# Side-chain edits at the interface of an antibody Fv with MinC

A tyrosine on a β-strand, with aliphatic side chains on one side and charged loop residues on the other, marks the site considered here on the bacterial septum site-determining protein MinC. All structures and outcomes are computational predictions, untested by experiment.

Target sequence: MENNEKLQSLIKIIKQKRSYNNIDNNICYAKSIIINYHIRSGQQIYAKYSDLIVVNNVSNGAELIADGNIHIYGYMRGKALSGANGDKNCQIFCSKLYAELISIAGEYLVKDEIDKQFIGQASRIFLKRNLITIKQLS

Starting Fv: VH: EVQLVQSGAEVKKPGSSVKVSCKASGGIFRLLSISWVRQAPGQGLEWMGVIIIIIGLINYAQKFQGRVTITADESTSTAYMELSSLRSEDTAVYYCARAFGFSQSKTYWGQGTLVTVSS VL: NFMLTQPHSVSESPGKTVTISCTRSSGSIRLGPVQWYQQRPGSAPTTVIYENDKRMSGVPDRFSGSIDSSSNSASLTISGLKTEDEADYYCQSFDRDLLVMVFGGGTKLTVL

Predicted complex (target, then binder):
């Protein structure tokens, strides 16, 4: 297994038809993408135009990208990038926060920058005045 | 904070190729998109293509399709643009410009690379 | 895709206010955030306004940006005009479906 480039390039781009209601004024999101299996190292999921909901664990070396919000009902050990299209109102929710990287609309924290009080906790992650902010979920 | 440093000016003969580099510093290279934009003497800005590094997605302007190749090397934090089959009308300053991933806003520009195509 | 149309040139006296327009040909101006670039002769472009109305760090507050849905346009406004503001100005937007940057043709600002 000397070359993992083939495994690391496993990109699953889930495209849905974009819904355009009164499109002059608003970006419309498609129906949320729900994944109910373990997302493993080297896998990448991009939820174009939608929220991404993962009902399972996310390993180190896995990457979750969504134009909308990201929900991880499980251990989040990989990378999560919500609001990838620049939507600063997007958030990230996880049951157990161990992420290598969290990002919302271009703002990010790497693992060493995450306050240790949130490690392993159920967490809500959002932007407050363009700064990544973490709150514990109960 | 973020800097883009491009390779130096080049003089090329018609029919040859040029490869311009754009080294990014500051931030995480994988999170960037890099666009290539050129400007012929006395002319406006002309978009050539973009790479969205995190997903490896590349899109070329139709005018340059088939002659331009855009790549990125994450190990050196460097993007490249190669233009083949050069003609005199390809004489221009070539810029790289970076933004966050898919949003293409809050753009930072490289210093530009003059490419002169002459016999 | 769409086109962005700017006046070829504008001029105004020092101390006055100038507005440079950028009109989108199809689809709403709100569909893509608008950037404004300043380019002085012999220099690379620099961003002065991003995301419609946000100033880049170091840009004087006399530069402002706006969008107007009724005219389907963006505007760059420079108040208290100075001779150093003499430059070419480009608007730019992004077609998020096609992943294409679209530039306006540029406006030469002359400060008389």

Binder residues carry the prefix H: or L: for the heavy or light chain, while target residues, such as that tyrosine, Tyr46, have none. Numbering is sequential along each chain and follows no antibody scheme. Each mutant is compared with the parent, the best design at that point.

1. H:I55F, in CDR-H2, comes out far behind in the prediction. H:Ile55 rests against Tyr46, whereas the larger phenylalanine also reaches Leu7, Ile11, Gln44 and Ile65. These mostly hydrophobic contacts do not explain the loss, and the starting design remains the parent.

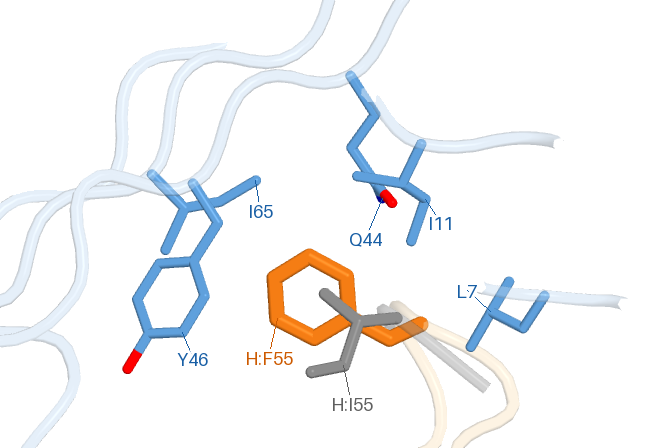
H:I55F beside Leu7, Ile11, Gln44, Tyr46 and Ile65, with the old side chain gray, the new one orange and target residues blue. Throughout, dashed lines are the polar contacts of just the one model drawn; a bond that most other predictions lack is treated as absent in the text.

2. L:E51Q, in CDR-L2, greatly underperforms in silico. L:Glu51 forms a salt bridge with Lys88, and the mutant cannot be placed reliably on the target. Glutamine keeps the size but removes the charge, suggesting that the ion pair helps position this parent.

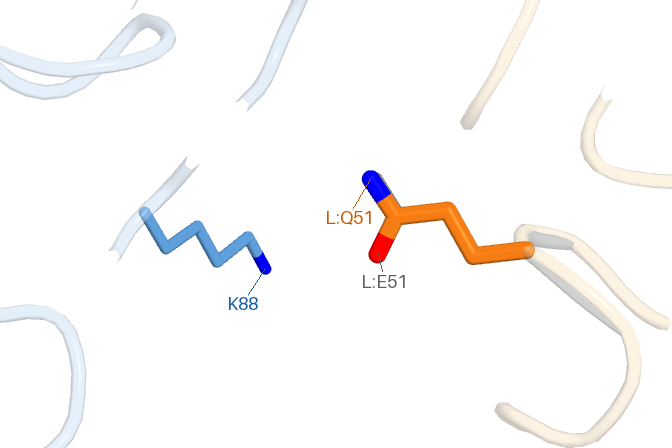
L:E51Q laid onto the parent's pose, near Lys88.

3. H:I55F together with H:G101L outperforms the parent in silico. H:Phe55 extends the Tyr46 contact to Gln44 and Ile65, while in CDR-H3, H:Leu101 meets Ala84 where glycine had no stable partner. Neighboring H:Phe100 also gains Ala84. Comparison with mutant 1 shows that leucine helps when H:Phe55 is present, perhaps by filling a gap or stiffening the loop; whether the phenylalanine itself helps is unknown. Both edits are carried forward.

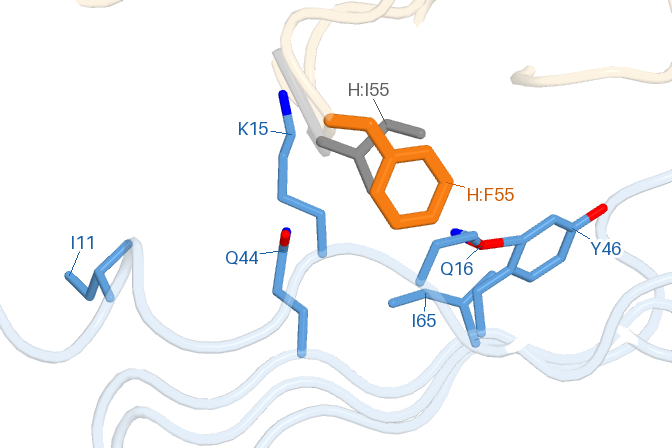
H:I55F with Ile11, Gln44, Tyr46 and Ile65.

4. The pairing of H:F100T and L:R30I is computed to be strongly unfavorable. H:Phe100 covers Ala84, Ala105 and Gly106, of which threonine retains only Gly106. L:Ile30 meets Asn25, where arginine had no persistent contact. Removing a flat ring from these small residues is a plausible cost, although this mutant cannot separate the edits.

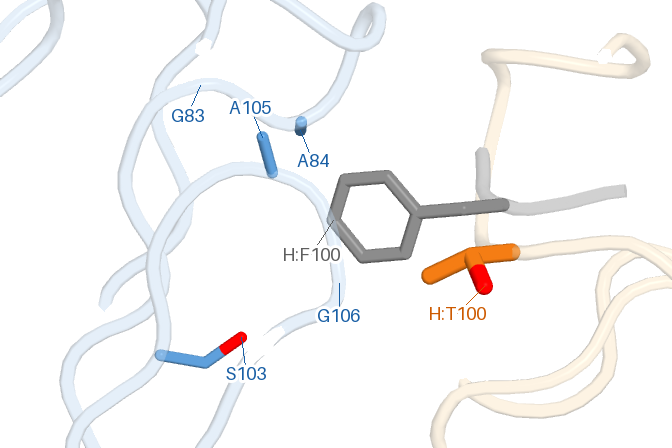
H:F100T against Ala84, Ala105 and Gly106.

5. With H:G27F and H:L31Y in CDR-H1, the mutant comes out about level in the prediction. H:Phe27 lies on Gly106 and Tyr108, where glycine only grazed Tyr108. H:Tyr31 keeps the leucine's contacts with Leu81 and Leu101 and adds a hydrogen bond to Glu63. However, H:Ile54 loses its backbone hydrogen bond to Gln44, so gains and losses may cancel. Neither edit is kept.

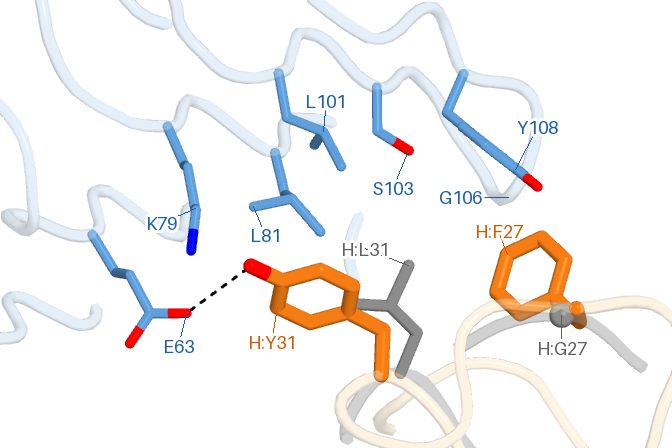
H:L31Y and H:G27F among the target's Glu63, Leu81, Leu101, Gly106 and Tyr108.

6. L:R96Q, in CDR-L3, roughly matches the parent in silico. Arginine hydrogen-bonds to Tyr46 and pairs with Asp67, but sits near the positive Lys48. Glutamine instead hydrogen-bonds to Arg18 and Asp67 and leans on Tyr49. Relief from repulsion and the new contacts may offset the lost salt bridge. The parent is retained.

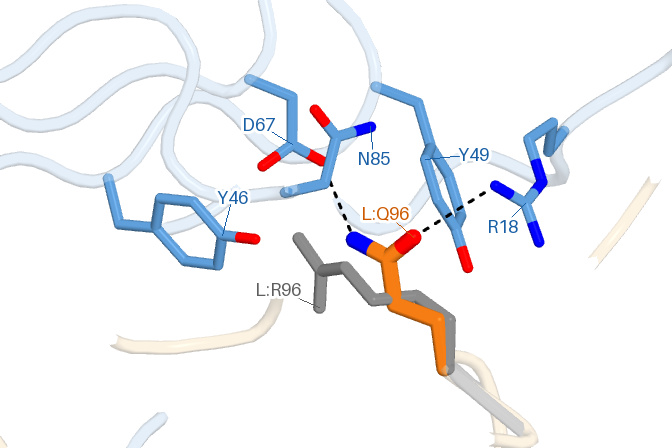
L:R96Q near Arg18, Tyr46, Tyr49 and Asp67, with the parent laid onto the new pose.

7. H:G27I combined with L:D97W falls far behind in the prediction. H:Ile27 merely trades a glancing contact with Tyr108 for one with Val110. L:Trp97 gives up the aspartate's hydrogen bond to Tyr49 and spreads over Arg18, Ile27, Lys48 and Tyr49. A small acid probably suits this basic patch better, though either edit could be responsible.

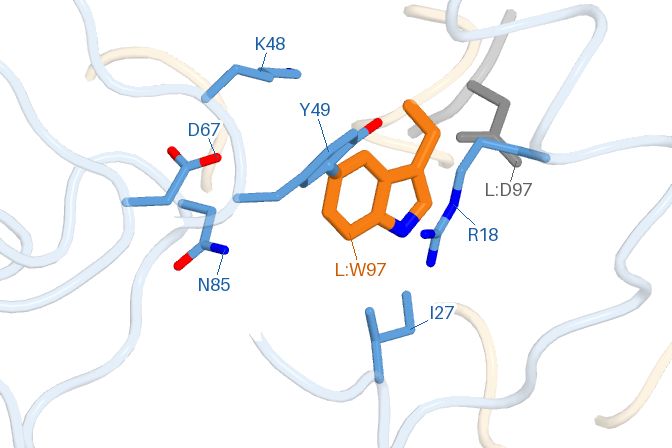
L:D97W near Arg18, Ile27, Lys48 and Tyr49, with the parent laid onto the new pose.

8. The CDR-H2 mutant carrying H:I54L and H:F55S underperforms by a wide margin in silico. H:Leu54 preserves the backbone hydrogen bond to Gln44 and the packing against Glu63, Ile65 and Leu81. H:Ser55, however, leaves Tyr46 and Ile65 and only brushes Ile11 and Gln44. Lost hydrophobic cover is the likelier cause, but it is not isolated.

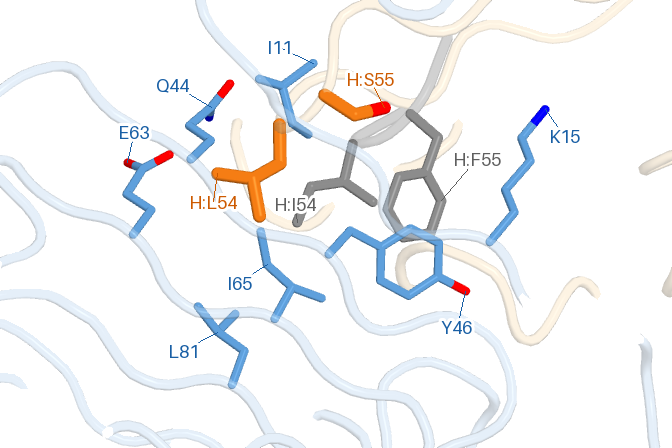
H:I54L and H:F55S with Gln44, Tyr46, Glu63, Ile65 and Leu81.

9. Together, H:I28M and H:L101W are computed to be highly unfavorable. H:Met28 keeps Tyr108 and adds the target's Leu101, while H:Trp101 reaches beyond Ala84 to Ile65 and Leu81. Meanwhile H:Leu31 loses Leu81, and H:Phe102 loses its main-chain hydrogen bond with Ala84. The bulky indole may crowd its neighbors, although methionine could contribute.

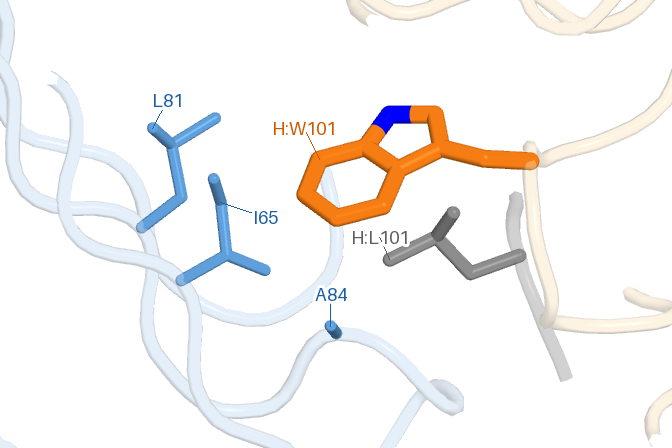
H:L101W beside Ile65, Leu81 and Ala84.

10. H:L31P with H:L101F comes out far behind in the prediction. In the parent, H:Leu31 touches the target's Leu81 and Leu101, and H:Leu101 touches Ala84. The mutant has no dependable pose, so its contacts offer no explanation. Proline could distort CDR-H1, or the rigid ring could fit poorly in CDR-H3.

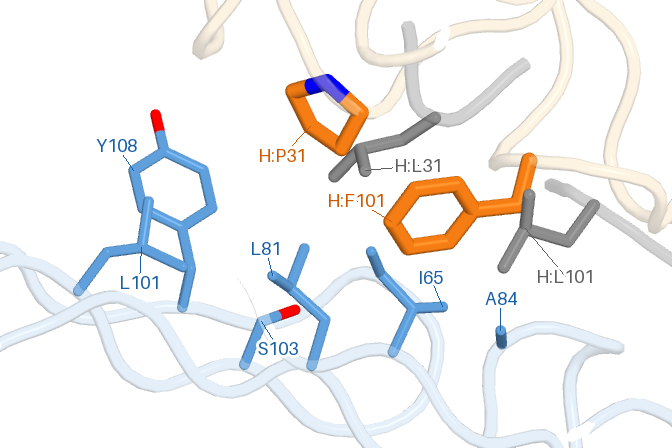
H:L101F and H:L31P with the target's Ile65, Leu81, Ala84 and Leu101.

11. H:F102I is computed to be about neutral. Isoleucine keeps Tyr46 but loses the packing on Ala84 and Asn85 and the main-chain hydrogen bond with Ala84. The light chain may compensate, since L:Leu31 gains a backbone hydrogen bond to Arg18 and L:Arg96 reaches Asn85. A ring appears dispensable here, but the edit is not kept.

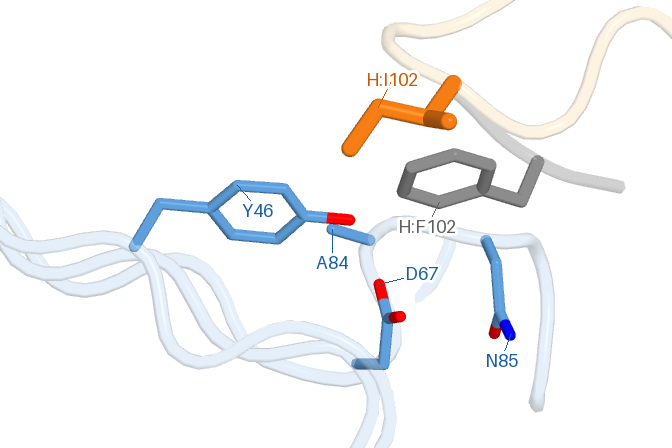
H:F102I among Tyr46, Asp67, Ala84 and Asn85.

12. On its own, H:F100T severely underperforms in silico. Where phenylalanine lies across Ala84, Ala105 and Gly106, threonine only skims Ala84 and Gly106. This edit therefore suffices for a loss like that of mutant 4. Such small target residues probably leave a shallow surface that a short, polar side chain cannot cover.

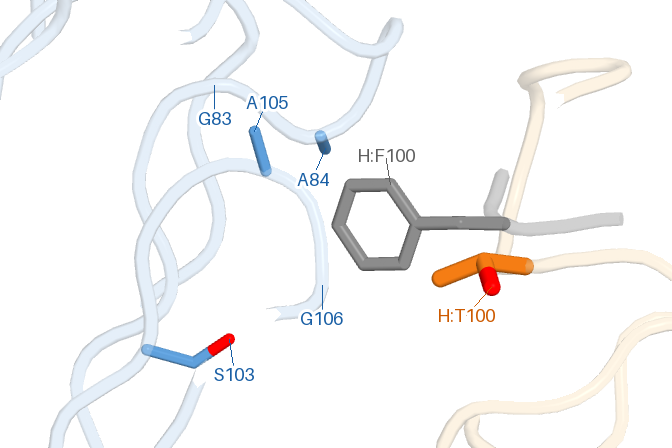
H:F100T with Gly83, Ala84, Ala105 and Gly106.

13. H:I54D plus H:S103Y is computed to be very unfavorable. H:Asp54 loses the isoleucine's packing and its bond to Gln44, pairing with Lys79 but approaching the negative Glu63. H:Tyr103 replaces a marginally engaged serine, covers Leu81, Ala84, Ala105 and Gly106, and hydrogen-bonds to the Ser82 backbone. The pose shifts, and the salt bridge from H:Arg30 to Glu63 breaks. Either the charge on a hydrophobic patch or the tyrosine's intrusion on the site of H:Phe100 could be responsible.

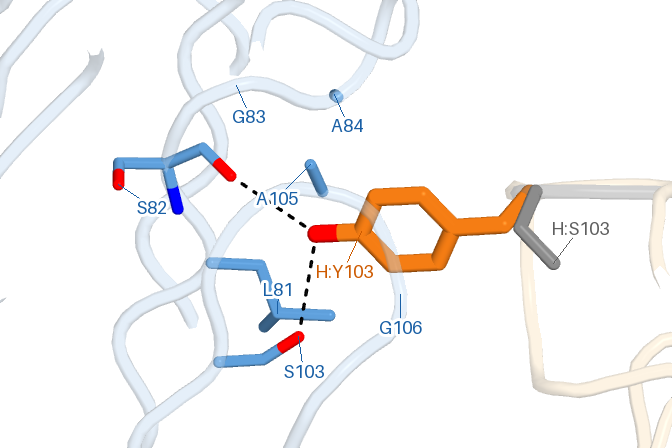
H:S103Y near Leu81, Ser82, Ala84, Ala105 and Gly106, with the parent laid onto the new pose.

14. Combining H:F100S and H:L101W leaves the mutant far behind in the prediction. Both parent residues rest on Ala84, and no trustworthy placement emerges once they are replaced. The result agrees with a need for a large side chain at H:100 and limited room at H:101, without distinguishing the two.

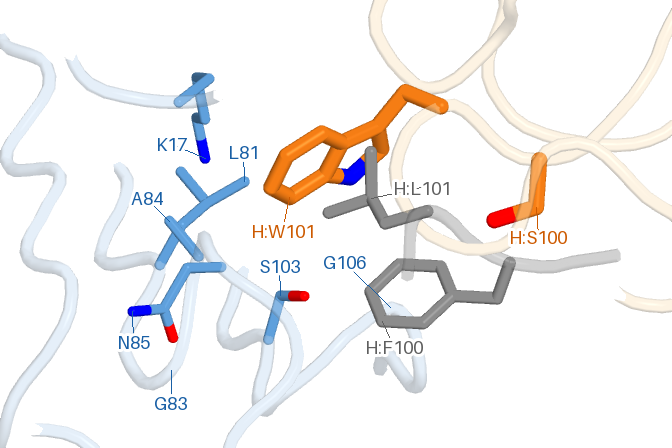
H:F100S and H:L101W with Leu81, Ala84, Asn85 and Gly106.

15. H:L31I comes out ahead in the prediction. Isoleucine keeps Leu81 but releases the target's Leu101, which H:Ile28 takes up. H:Phe100 also gains Leu81, and H:Arg30 no longer sits close to the like-charged Lys79. The β-branched isomer may let its neighbors settle more closely onto the strands. The edit is carried forward.

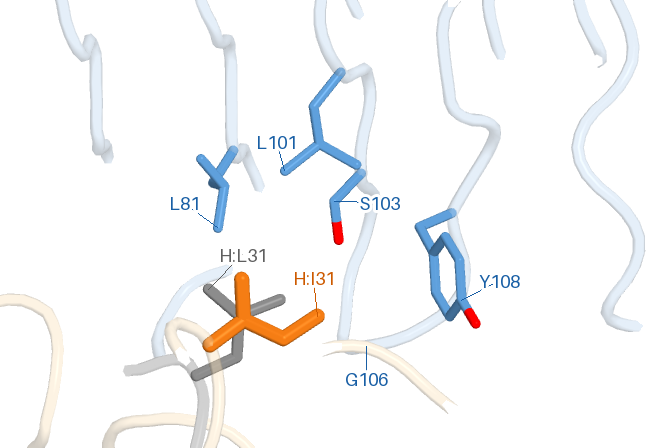
H:L31I beside the target's Leu81, Leu101 and Tyr108.

Mutant 15 is the best design overall. It carries H:L31I, H:I55F and H:G101L, far outperforms the starting Fv in silico, and has a confidently predicted interface.

Final Fv: VH: EVQLVQSGAEVKKPGSSVKVSCKASGGIFRILSISWVRQAPGQGLEWMGVIIIIFGLINYAQKFQGRVTITADESTSTAYMELSSLRSEDTAVYYCARAFLFSQSKTYWGQGTLVTVSS VL: NFMLTQPHSVSESPGKTVTISCTRSSGSIRLGPVQWYQQRPGSAPTTVIYENDKRMSGVPDRFSGSIDSSSNSASLTISGLKTEDEADYYCQSFDRDLLVMVFGGGTKLTVL

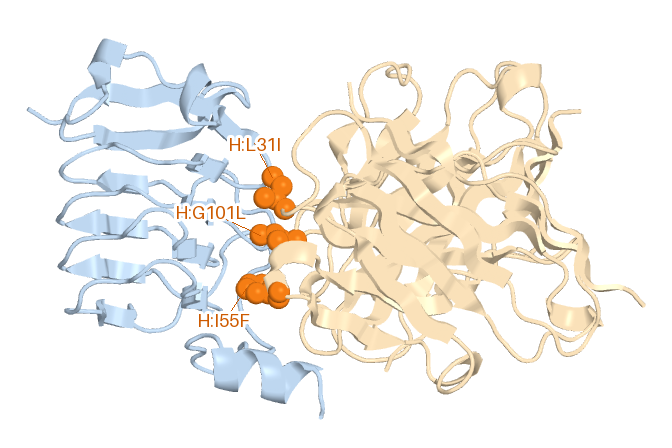
The final complex, with MinC pale blue, the Fv pale orange and the side chains from H:L31I, H:I55F and H:G101L as orange spheres.

The predictions favor a hydrophobic heavy-chain surface of closely matched shape. H:Ile28 and H:Ile31 cover Tyr108, Leu101 and Leu81 of the target, while H:Ile54 and H:Phe55 cover Gln44, Tyr46 and Ile65. Around Ala84, the favored arrangement is a broad ring at H:100, a medium aliphatic side chain at H:101, and either phenylalanine or isoleucine at H:102 against Tyr46.

At the polar rim, H:Arg30 pairs with Glu63, L:Asp97 engages Lys48 and Tyr49, and either arginine or glutamine at L:96 serves Asp67. L:Glu51 is worth retaining, since neutralizing it is costly in the starting design, although its salt bridge is not among the final contacts. The predictions disfavor a small polar residue at H:100, and H:Phe55 while H:101 remains glycine. With less certainty, because the edits come in pairs, they also disfavor aromatics at H:101, H:103 and L:97, proline at H:31, aspartate at H:54 and serine at H:55. On this surface, touching more of the target does not by itself improve predicted binding.